Designing a Helical Binder for the Transcriptional Repressor YtrA

The target is YtrA, a bacterial transcriptional repressor of the helix-turn-helix type, a class of protein that binds DNA to control genes. The chain studied may be only one domain of it.

Target sequence: MEFNQNKPIYLQIADGILEKILSSELKEGDRILSVRELGAELGVNPNTVMRSYEKLTLDGIIYNQRGIGYFVADGARSAALKNSRADFLENELPQILRRMELLGLDPKDFLK

The binder is a small protein of 80 residues.

Starting binder sequence: SVEFSEEQIRILQNLYEIMRQLAKTLKGQELEDAYLDFVDIVFEVFGGGDDDDDDYDGESYMEALDFFREAFREIAREAQ

Predicted complex (target, then binder):
């Protein structure tokens, strides 16, 4: 996973998990990597992963089963869709439209 | 299930009260960010703090985290 500087790392980690749920790579009930495992895999401080997992837990995307690990929650796909749609419409689409304007591209030319 | 020491209980009570005070002025994402900062503190106080072992699955740490998540959900609901 490659990180950019436009967004906090913990939110980019969360986006990666949301993307896997939306693509059905992760299914409801699946176990996901532990905080330590994912931190080692990404080269990221475990505190950053824990922050990401806690945000996903608050949003109903994952849950922890004590002594066993983190799992994709029931209803996670619906919650992931809602979160990703809101983020796209509020934070990504306006930037895309702004850049198209600066480049002289008309968005209507690409809606065919 | 898990018994906290008197000092651990005091820390949890202090964090809870601070979160309640912050909820009087912070809303939405700012309040959530403050909660996530408290999660970092809970990790440092209850999570062992070493680069070693599986201390993120510790019963004490998870119990404290469950407490703060439920408290945050209540505080955020009342702040709306």
């Amino acid at each position: 996973m490659e990180f950019n500087q436009n967004k906090p790392i913990y939110l980019q980690i969360a986006d990666g998990i949301l993307e896997k749920i939306l693509s059905s790579e992760l299914k409801e009930g699946d176990r996901i990597l532990s905080v330590r495992e994912l931190g080692a895999e990404l080269g990221v401080n475990p505190n950053t992963v824990m922050r990401s997992y806690e945000k996903l837990t608050l949003d109903g995307i994952i849950y922890n089963q004590r002594g066993i690990g983190y799992f994709v929650a029931d209803g996670a796909r619906s919650a992931a869709l809602k979160n990703s749609r809101a983020d796209f419409l509020e934070n990504e689409l306006p930037q895309i439209l702004r850049r198209m304007e600066l480049l002289g591209l008309d968005p209507k030319d690409f809606l065919k | 299930s898990v018994e906290f020491s008197e000092e651990q209980i005091r820390i949890l009570q202090n964090l809870y009260e601070i979160m309640r005070q912050l909820a009087k002025t912070l809303k939405g994402q700012e309040l959530e960010d403050a909660y996530l900062d408290f999660v970092d503190i809970v990790f440092e106080v209850f999570g062992g703090g070493d680069d070693d072992d599986d201390d993120y699955d510790g019963e004490s740490y998870m119990e404290a985290l469950d407490f703060f998540r439920e408290a945050f959900r209540e505080i955020a609901r009342e702040a709306q």

All the structures and binding outcomes described here were computed, not measured, and whether any of these designs binds in reality is unknown.

The site lies mostly on target helices. Y10, M50 and L58 offer nonpolar or aromatic surface, while R51, E54 and K55 place charges of both signs among them. T57 lies close by, and N64 and R66 form a more polar edge. The starting binder covers this surface with two helices. From helix 2, L36 packs against target Y10, R51, E54 and K55, Y35 packs on E54 and L58 and hydrogen-bonds to E54, E32 pairs with K55, and D37 and D40 pair with R51. From helix 3, L65 packs on M50 and E54, M62 on N64, and F72 on L58, while E63 and D66 pair with R66, and R69 with E54. Each variant below was made from the best design so far, beginning with this one.

1. What the substitution L to K at position 65 was predicted to do to binding was weaken it, by a large margin. L65 sits on binder helix 3, where it packed on target M50 and E54. With lysine there, the model could no longer place the binder reliably. The likely reason is that a charged side chain is a poor replacement for a nonpolar one beside M50, even with the acidic E54 near. The starting design was kept.

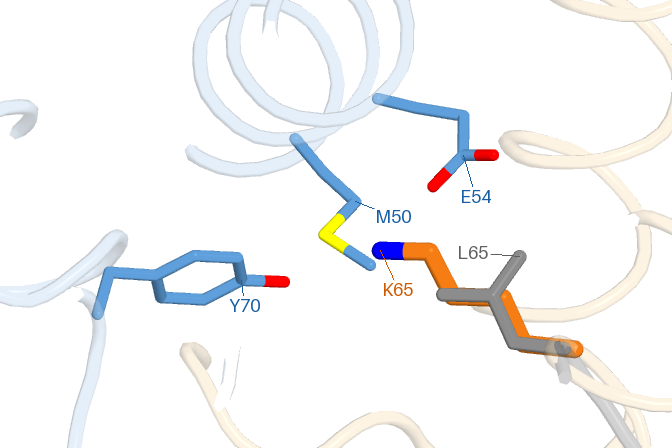
L to K at position 65, laid onto the earlier design's pose, with the old side chain in gray, the new one in orange and target residues M50, E54 and Y70 in blue. These views use one predicted model apiece and draw its polar contacts as dashes; a bond that most other predictions lack is treated as absent in the text.

2. Predicted change in binding for E to Y at position 44 together with R to Y at position 73: none of note. Position 44, on helix 2, had no steady contact with the target before or after. On helix 3, R73 had hydrogen-bonded to the backbone of target T57; Y73 packed on L58 instead. The aromatic contact may have made up for the lost hydrogen bond. Neither substitution was carried forward.

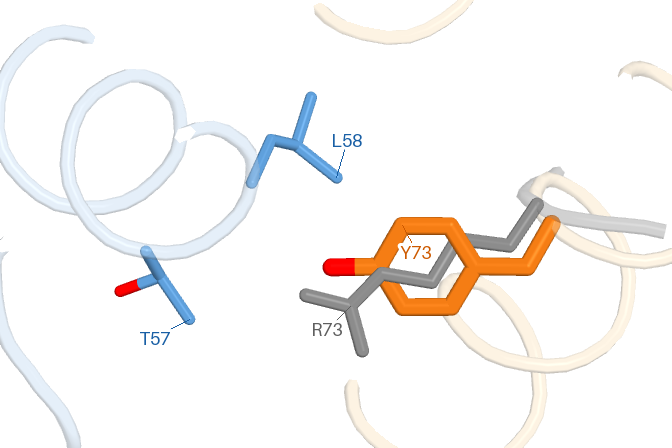
R to Y at position 73, with target residues T57 and L58.

3. It was Q to D at position 29 with Y to H at position 56 that was evaluated next, and the resulting variant was predicted to be about as tight a binder as the best design so far. Residue 29 is on helix 2 and residue 56 in the loop before helix 3. Neither touched the target steadily in either version, which fits the flat result. The starting design stayed in place.

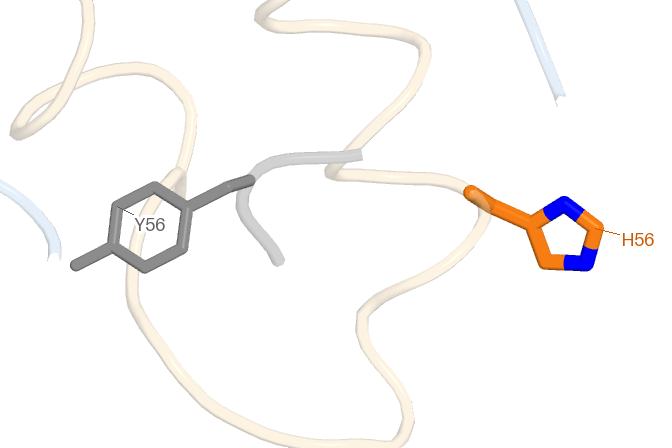
Y to H at position 56, with the old binder laid onto the new pose and no target residue close enough to be drawn.

4. When L to E at position 36 was introduced into the best design so far, predicted binding to the target declined sharply. L36, on helix 2, had packed against Y10, R51, E54 and K55 of the target. The glutamate variant had no trustworthy placement. Basic R51 and K55 might seem to welcome an acid, but glutamate gives up leucine's nonpolar surface and brings a negative charge near E54, which probably cost more. Leucine was retained.

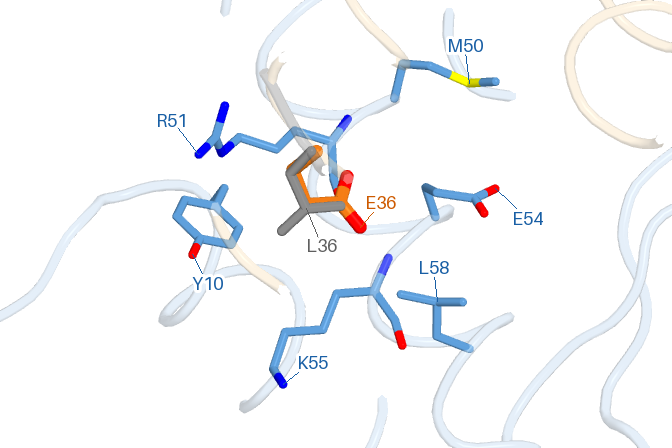
L to E at position 36, laid onto the earlier design's pose, with target residues Y10, M50, R51, E54, K55 and L58.

5. Summary for L to Y at position 36 with V to L at position 39: a large setback, as predicted. Both residues are on helix 2. L36 had its four packing partners, and V39 packed on target E54; neither new contact could be modelled with confidence. Tyrosine is larger than leucine and carries a polar hydroxyl, so it may have fitted poorly, but this pair alone cannot say which substitution did the harm. Both were dropped.

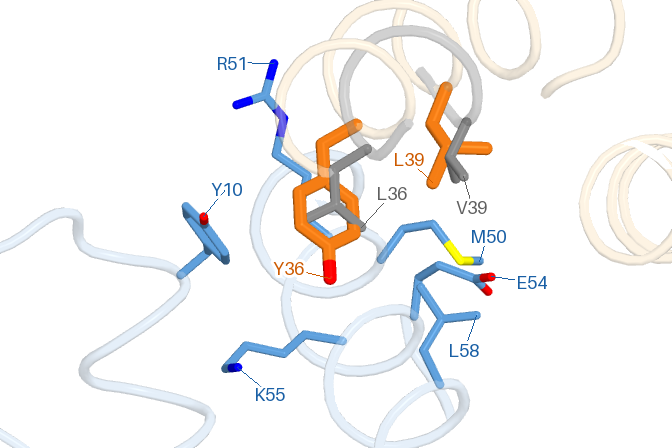
L to Y at position 36 and V to L at position 39, with target residues Y10, M50, R51, E54, K55 and L58.

6. What Y to H at position 35 and Y to M at position 61 were together predicted to do to binding was weaken it greatly. Y35, on helix 2, had hydrogen-bonded to target E54 and packed on E54 and L58; Y61, on helix 3, had packed on M50. The variant's pose was too uncertain to read new contacts. Both changes removed a tyrosine ring from the interface, a plausible shared cause, though their separate effects are unknown. Both tyrosines remained.

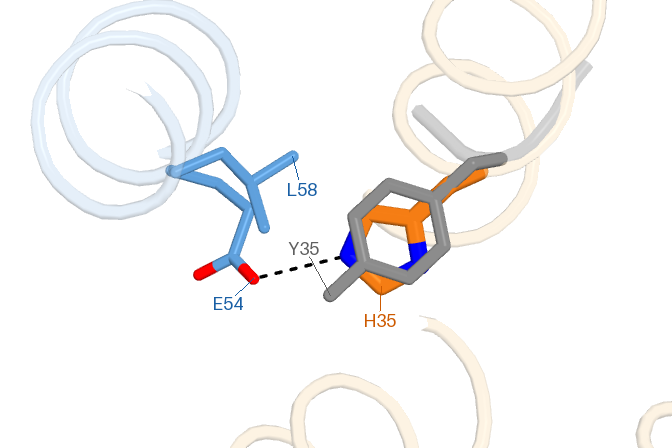
Y to H at position 35, with target residues E54 and L58.

7. Predicted change in binding for L to T at position 36 with D to L at position 53: a large decrease. Threonine is smaller and more polar than leucine, so it probably could not replace the packing on Y10, R51, E54 and K55. D53, in the loop, had made only marginal contact with target R36, though its acidic charge was lost too. No dependable pose emerged, and the two effects were not separated. The best design so far was unchanged.

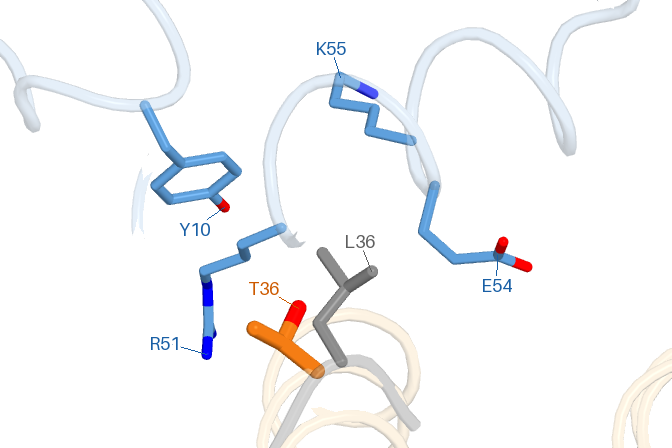
L to T at position 36, laid onto the earlier design's pose, with target residues Y10, R51, E54 and K55.

8. It was L to W at position 36 with L to H at position 65 that was evaluated next, and the resulting variant was predicted to be a much looser binder than the best design so far. Tryptophan is nonpolar but far bulkier than leucine, while histidine is more polar than the leucine that packed on M50 and E54. Either mismatch could have contributed, and the model settled on no clear arrangement at the target. Both leucines were kept.

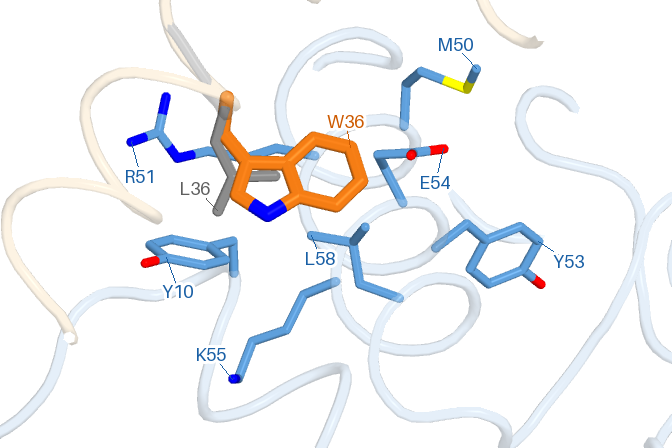
L to W at position 36, laid onto the earlier design's pose, with target residues Y10, M50, R51, Y53, E54, K55 and L58.

9. When R to W at position 69 was introduced into the best design so far, predicted binding to the target fell heavily. On helix 3, R69 had formed a salt bridge with target E54 and packed on T57 and L58. Tryptophan offers ample surface for packing but no positive charge for E54, and the loss of that charge is the likeliest reason. The variant could not be positioned with confidence, and arginine stayed.

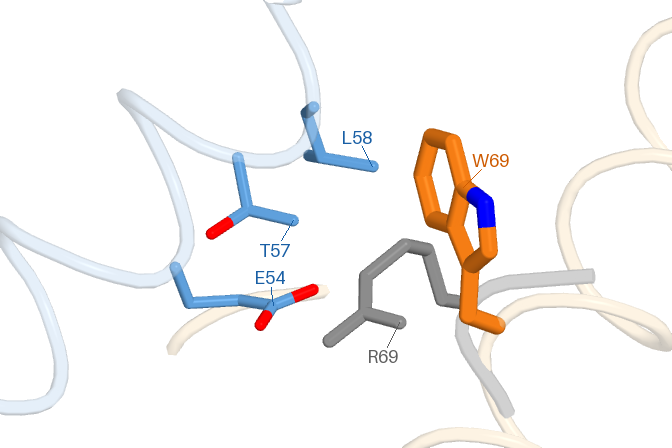
R to W at position 69, laid onto the earlier design's pose, with target residues E54, T57 and L58.

10. Summary for F to L at position 72: a predicted setback, plain but not among the largest. F72, on helix 3, had packed on target L58. Leucine is also nonpolar but lacks the aromatic ring, so it probably covered L58 less fully. Its own contacts could not be assigned reliably. Phenylalanine was retained.

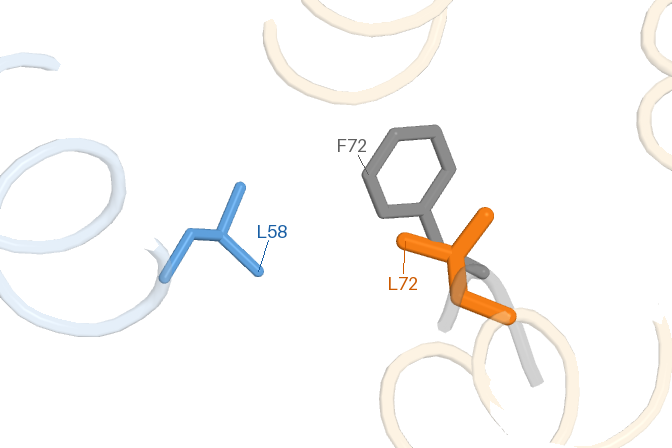
F to L at position 72, with target residue L58.

11. What E to Q at position 63 and R to A at position 73 were together predicted to do to binding was weaken it plainly. On helix 3, E63 had packed on and paired with target R66, and R73 had hydrogen-bonded to the backbone of T57. Glutamine has no charge to offer R66, and alanine has no side chain able to form that hydrogen bond. Either loss may matter; the new pose was too doubtful to settle it. Neither substitution was kept.

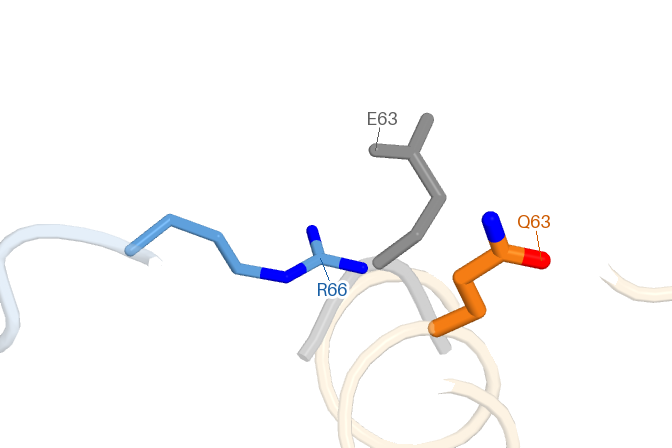
E to Q at position 63, with target residue R66.

12. Predicted change in binding for R to Q at position 69: a large decrease. Glutamine remains polar but is uncharged, so it cannot replace the salt bridge to target E54. With this change, as with tryptophan, no convincing pose was found, which supports the inference that a positive charge is needed here. The best design so far still carried R69.

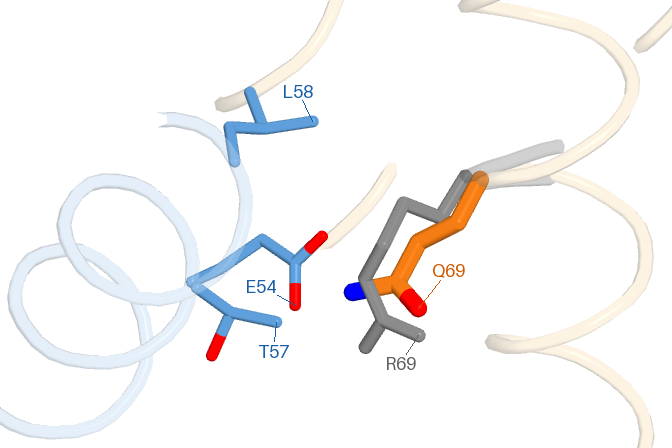
R to Q at position 69, laid onto the earlier design's pose, with target residues E54, T57 and L58.

13. It was E to A at position 32 with L to M at position 36 that was evaluated next, and the resulting variant was predicted to be a far looser binder than the best design so far. On helix 2, E32 had paired with target K55, although it also lay near the like-charged D59. Alanine removes that pairing. Methionine is nonpolar like leucine but differently shaped, and its share of the loss is unclear, since the interface was not confidently modelled. Both original residues stayed.

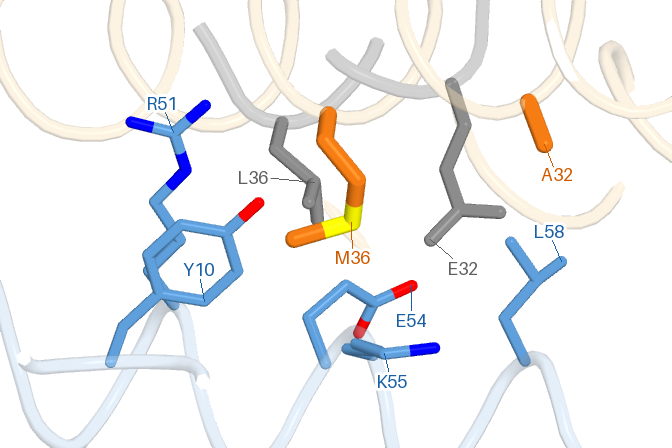
L to M at position 36 and E to A at position 32, with target residues Y10, R51, E54, K55 and L58.

14. When M to L at position 62 was introduced into the best design so far, predicted binding to the target improved. On helix 3, M62 had packed on target N64; L62 packed on both N64 and R66. Elsewhere, loop residue Y56 now packed on R36 and M50 and hydrogen-bonded to N47. The wider contact fits the gain, though the contacts do not show why a change at 62 brought Y56 in. L62 was carried forward.

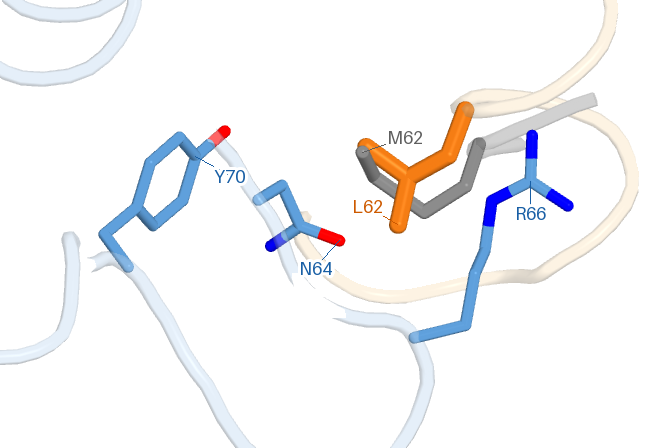
M to L at position 62, with target residues N64, R66 and Y70.

15. Summary for V to L at position 39: a neutral change, as predicted. On helix 2, the leucine packed on target E54 just as valine had. The neighbouring D40 lost its salt bridge with R51, but D37 had also paired with R51 in the starting design, which may have softened the loss. Since this substitution alone did little here, the earlier failure of the pair at 36 and 39 points more toward position 36. V39 was kept.

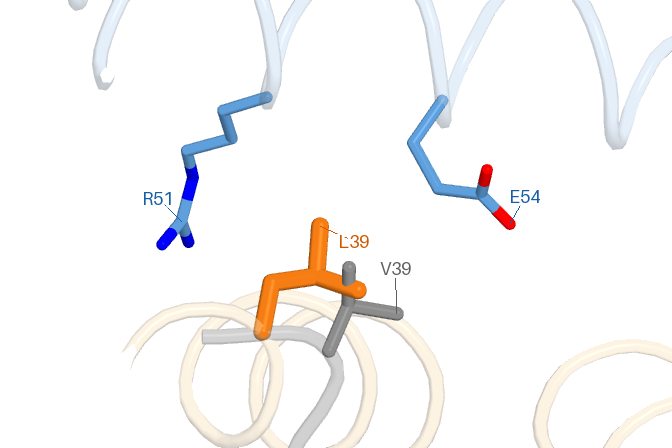
V to L at position 39, with target residues R51 and E54.

16. What D to G at position 54 and S to E at position 60 were together predicted to do to binding was strengthen it. In the loop, D54 had only grazed target R36; the backbone of G54 hydrogen-bonded to it. Glycine's lack of a side chain may have allowed this closer contact. Position 60, on helix 3, touched nothing steadily before or after, and Y56 lost a hydrogen bond to N47. The pair was not separated, and both substitutions joined the best design so far.

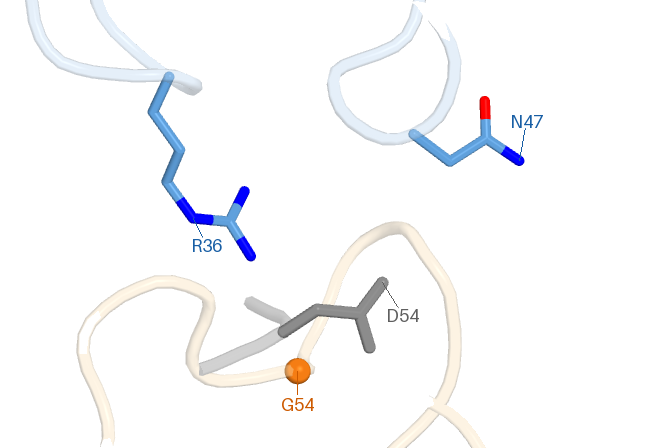
D to G at position 54, with target residues R36 and N47.

17. Predicted change in binding for D to E at position 40 with L to F at position 62: a plain decrease. E40 kept the salt bridge with target R51 and also packed on it. F62 reached N64, R66 and Y70 and kept its backbone hydrogen bond to R66, and F43 gained packing on N47. Against this, the backbone of L36 lost a hydrogen bond to R51, and Y56 lost its packing on N47 and its hydrogen bond to that residue's backbone. The larger ring at 62 may have disturbed these neighbours, but the two changes were not tested apart. Neither was adopted.

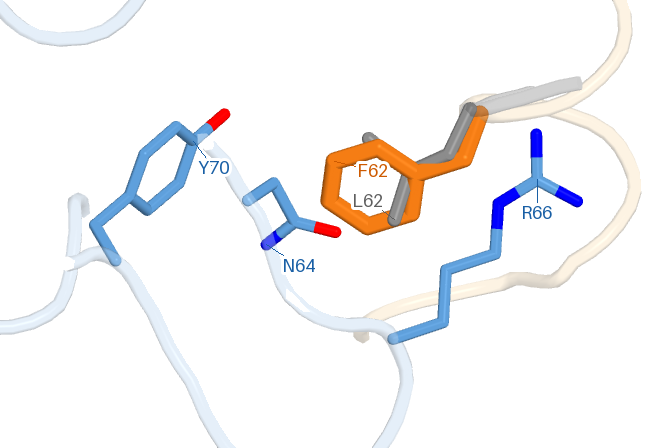
L to F at position 62, with target residues N64, R66 and Y70.

18. It was Y to F at position 56 with D to M at position 66 that was evaluated next, and the resulting variant was predicted to be a much looser binder than the best design so far. Y56 had by now packed on target V35, R36, P46, N47 and M50, with a hydrogen bond to the backbone of N47. Phenylalanine has no hydroxyl to make that bond, and methionine has no charge to pair with R66 as D66 had. Both losses are plausible causes, but the binder's placement was unreliable. Y56 and D66 remained.

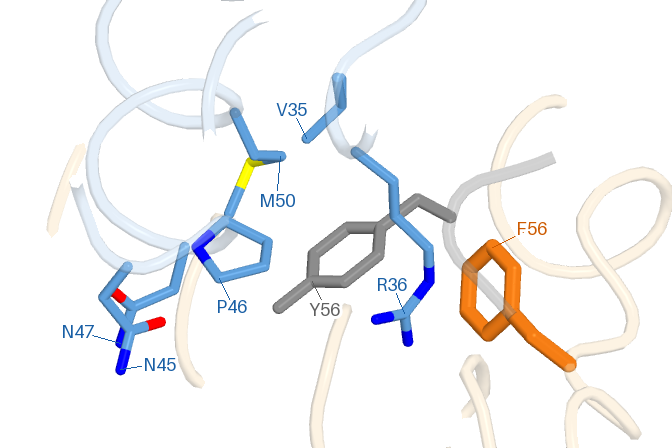
Y to F at position 56, laid onto the earlier design's pose, with target residues V35, R36, N45, P46, N47 and M50.

19. When F to M at position 38 and F to Y at position 72 were introduced into the best design so far, predicted binding to the target improved. Position 38, on helix 2, had no steady contact in either version. On helix 3, Y72 packed on target L58 as F72 had, keeping the aromatic ring, and Y56 regained a hydrogen bond to N47. That bond may have helped, but the contacts do not show which substitution was responsible. Both were carried forward.

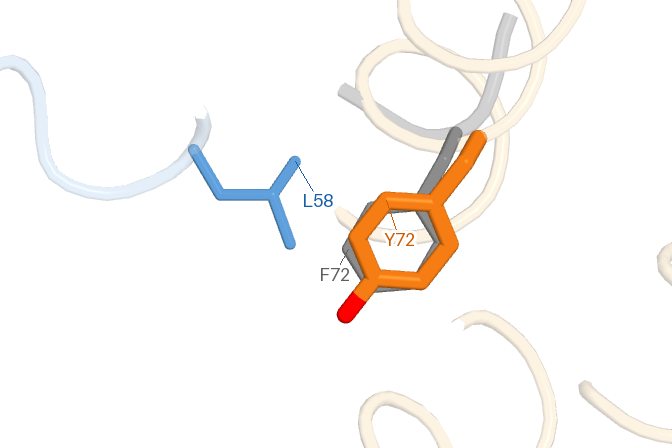
F to Y at position 72, with target residue L58.

The best design overall was this last variant, which carries M62L, D54G, S60E, F38M and F72Y together. It was predicted to bind far better than the starting design, with a confidently modelled interface.

Final binder sequence: SVEFSEEQIRILQNLYEIMRQLAKTLKGQELEDAYLDMVDIVFEVFGGGDDDDGDYDGEEYLEALDFFREAYREIAREAQ

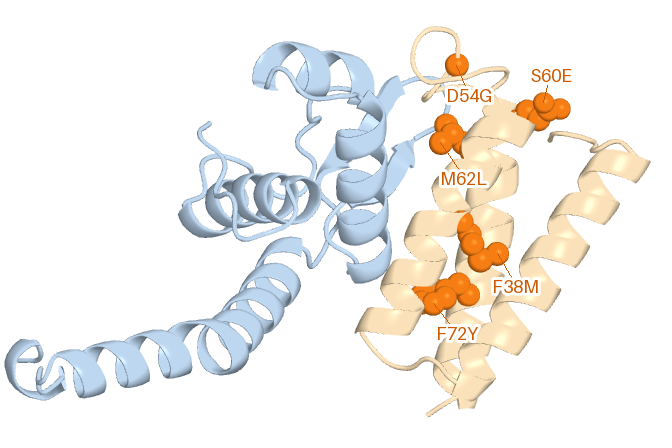
The whole final complex, with the target in pale blue, the binder in pale orange and the side chains that differ from the start as orange spheres.

What this target wants from a binder, as far as the predictions favor anything, is a nonpolar center ringed by matched charges. At the center, position 36 favors leucine against target Y10, R51, E54 and K55. Glutamate alone failed there, and tyrosine, threonine, tryptophan and methionine failed in company with other changes. Position 65 also favors leucine, near M50 and E54; lysine was poorly tolerated, and histidine appeared only in a failed pair. Position 62 favored leucine over methionine, while phenylalanine remains doubtful because it was tried with a second change.

Charge matters most clearly at position 69, where arginine pairs with target E54 and neither tryptophan nor glutamine could stand in. Acidic residues at 32 and 37 suit K55 and R51, and those at 63 and 66 suit R66, although 37 was never varied and the others were changed only in pairs. It is prudent to keep them.

Aromatic side chains suit position 72, against L58, where leucine did worse and tyrosine was accepted. Tyrosines at 35 and 61 look worth keeping, on paired evidence only. In the loop, tyrosine at 56 is favored once it reaches the pocket formed by V35, R36, P46, N47 and M50, and glycine at 54 can offer its backbone to R36. Position 73 seems more forgiving: arginine and tyrosine served about equally, while alanine was tried only in a losing pair. Position 39 accepts either valine or leucine.

The predictions advise against placing charge or extra polarity at the leucine center, removing the positive charge opposite E54, and trading away an aromatic ring over L58.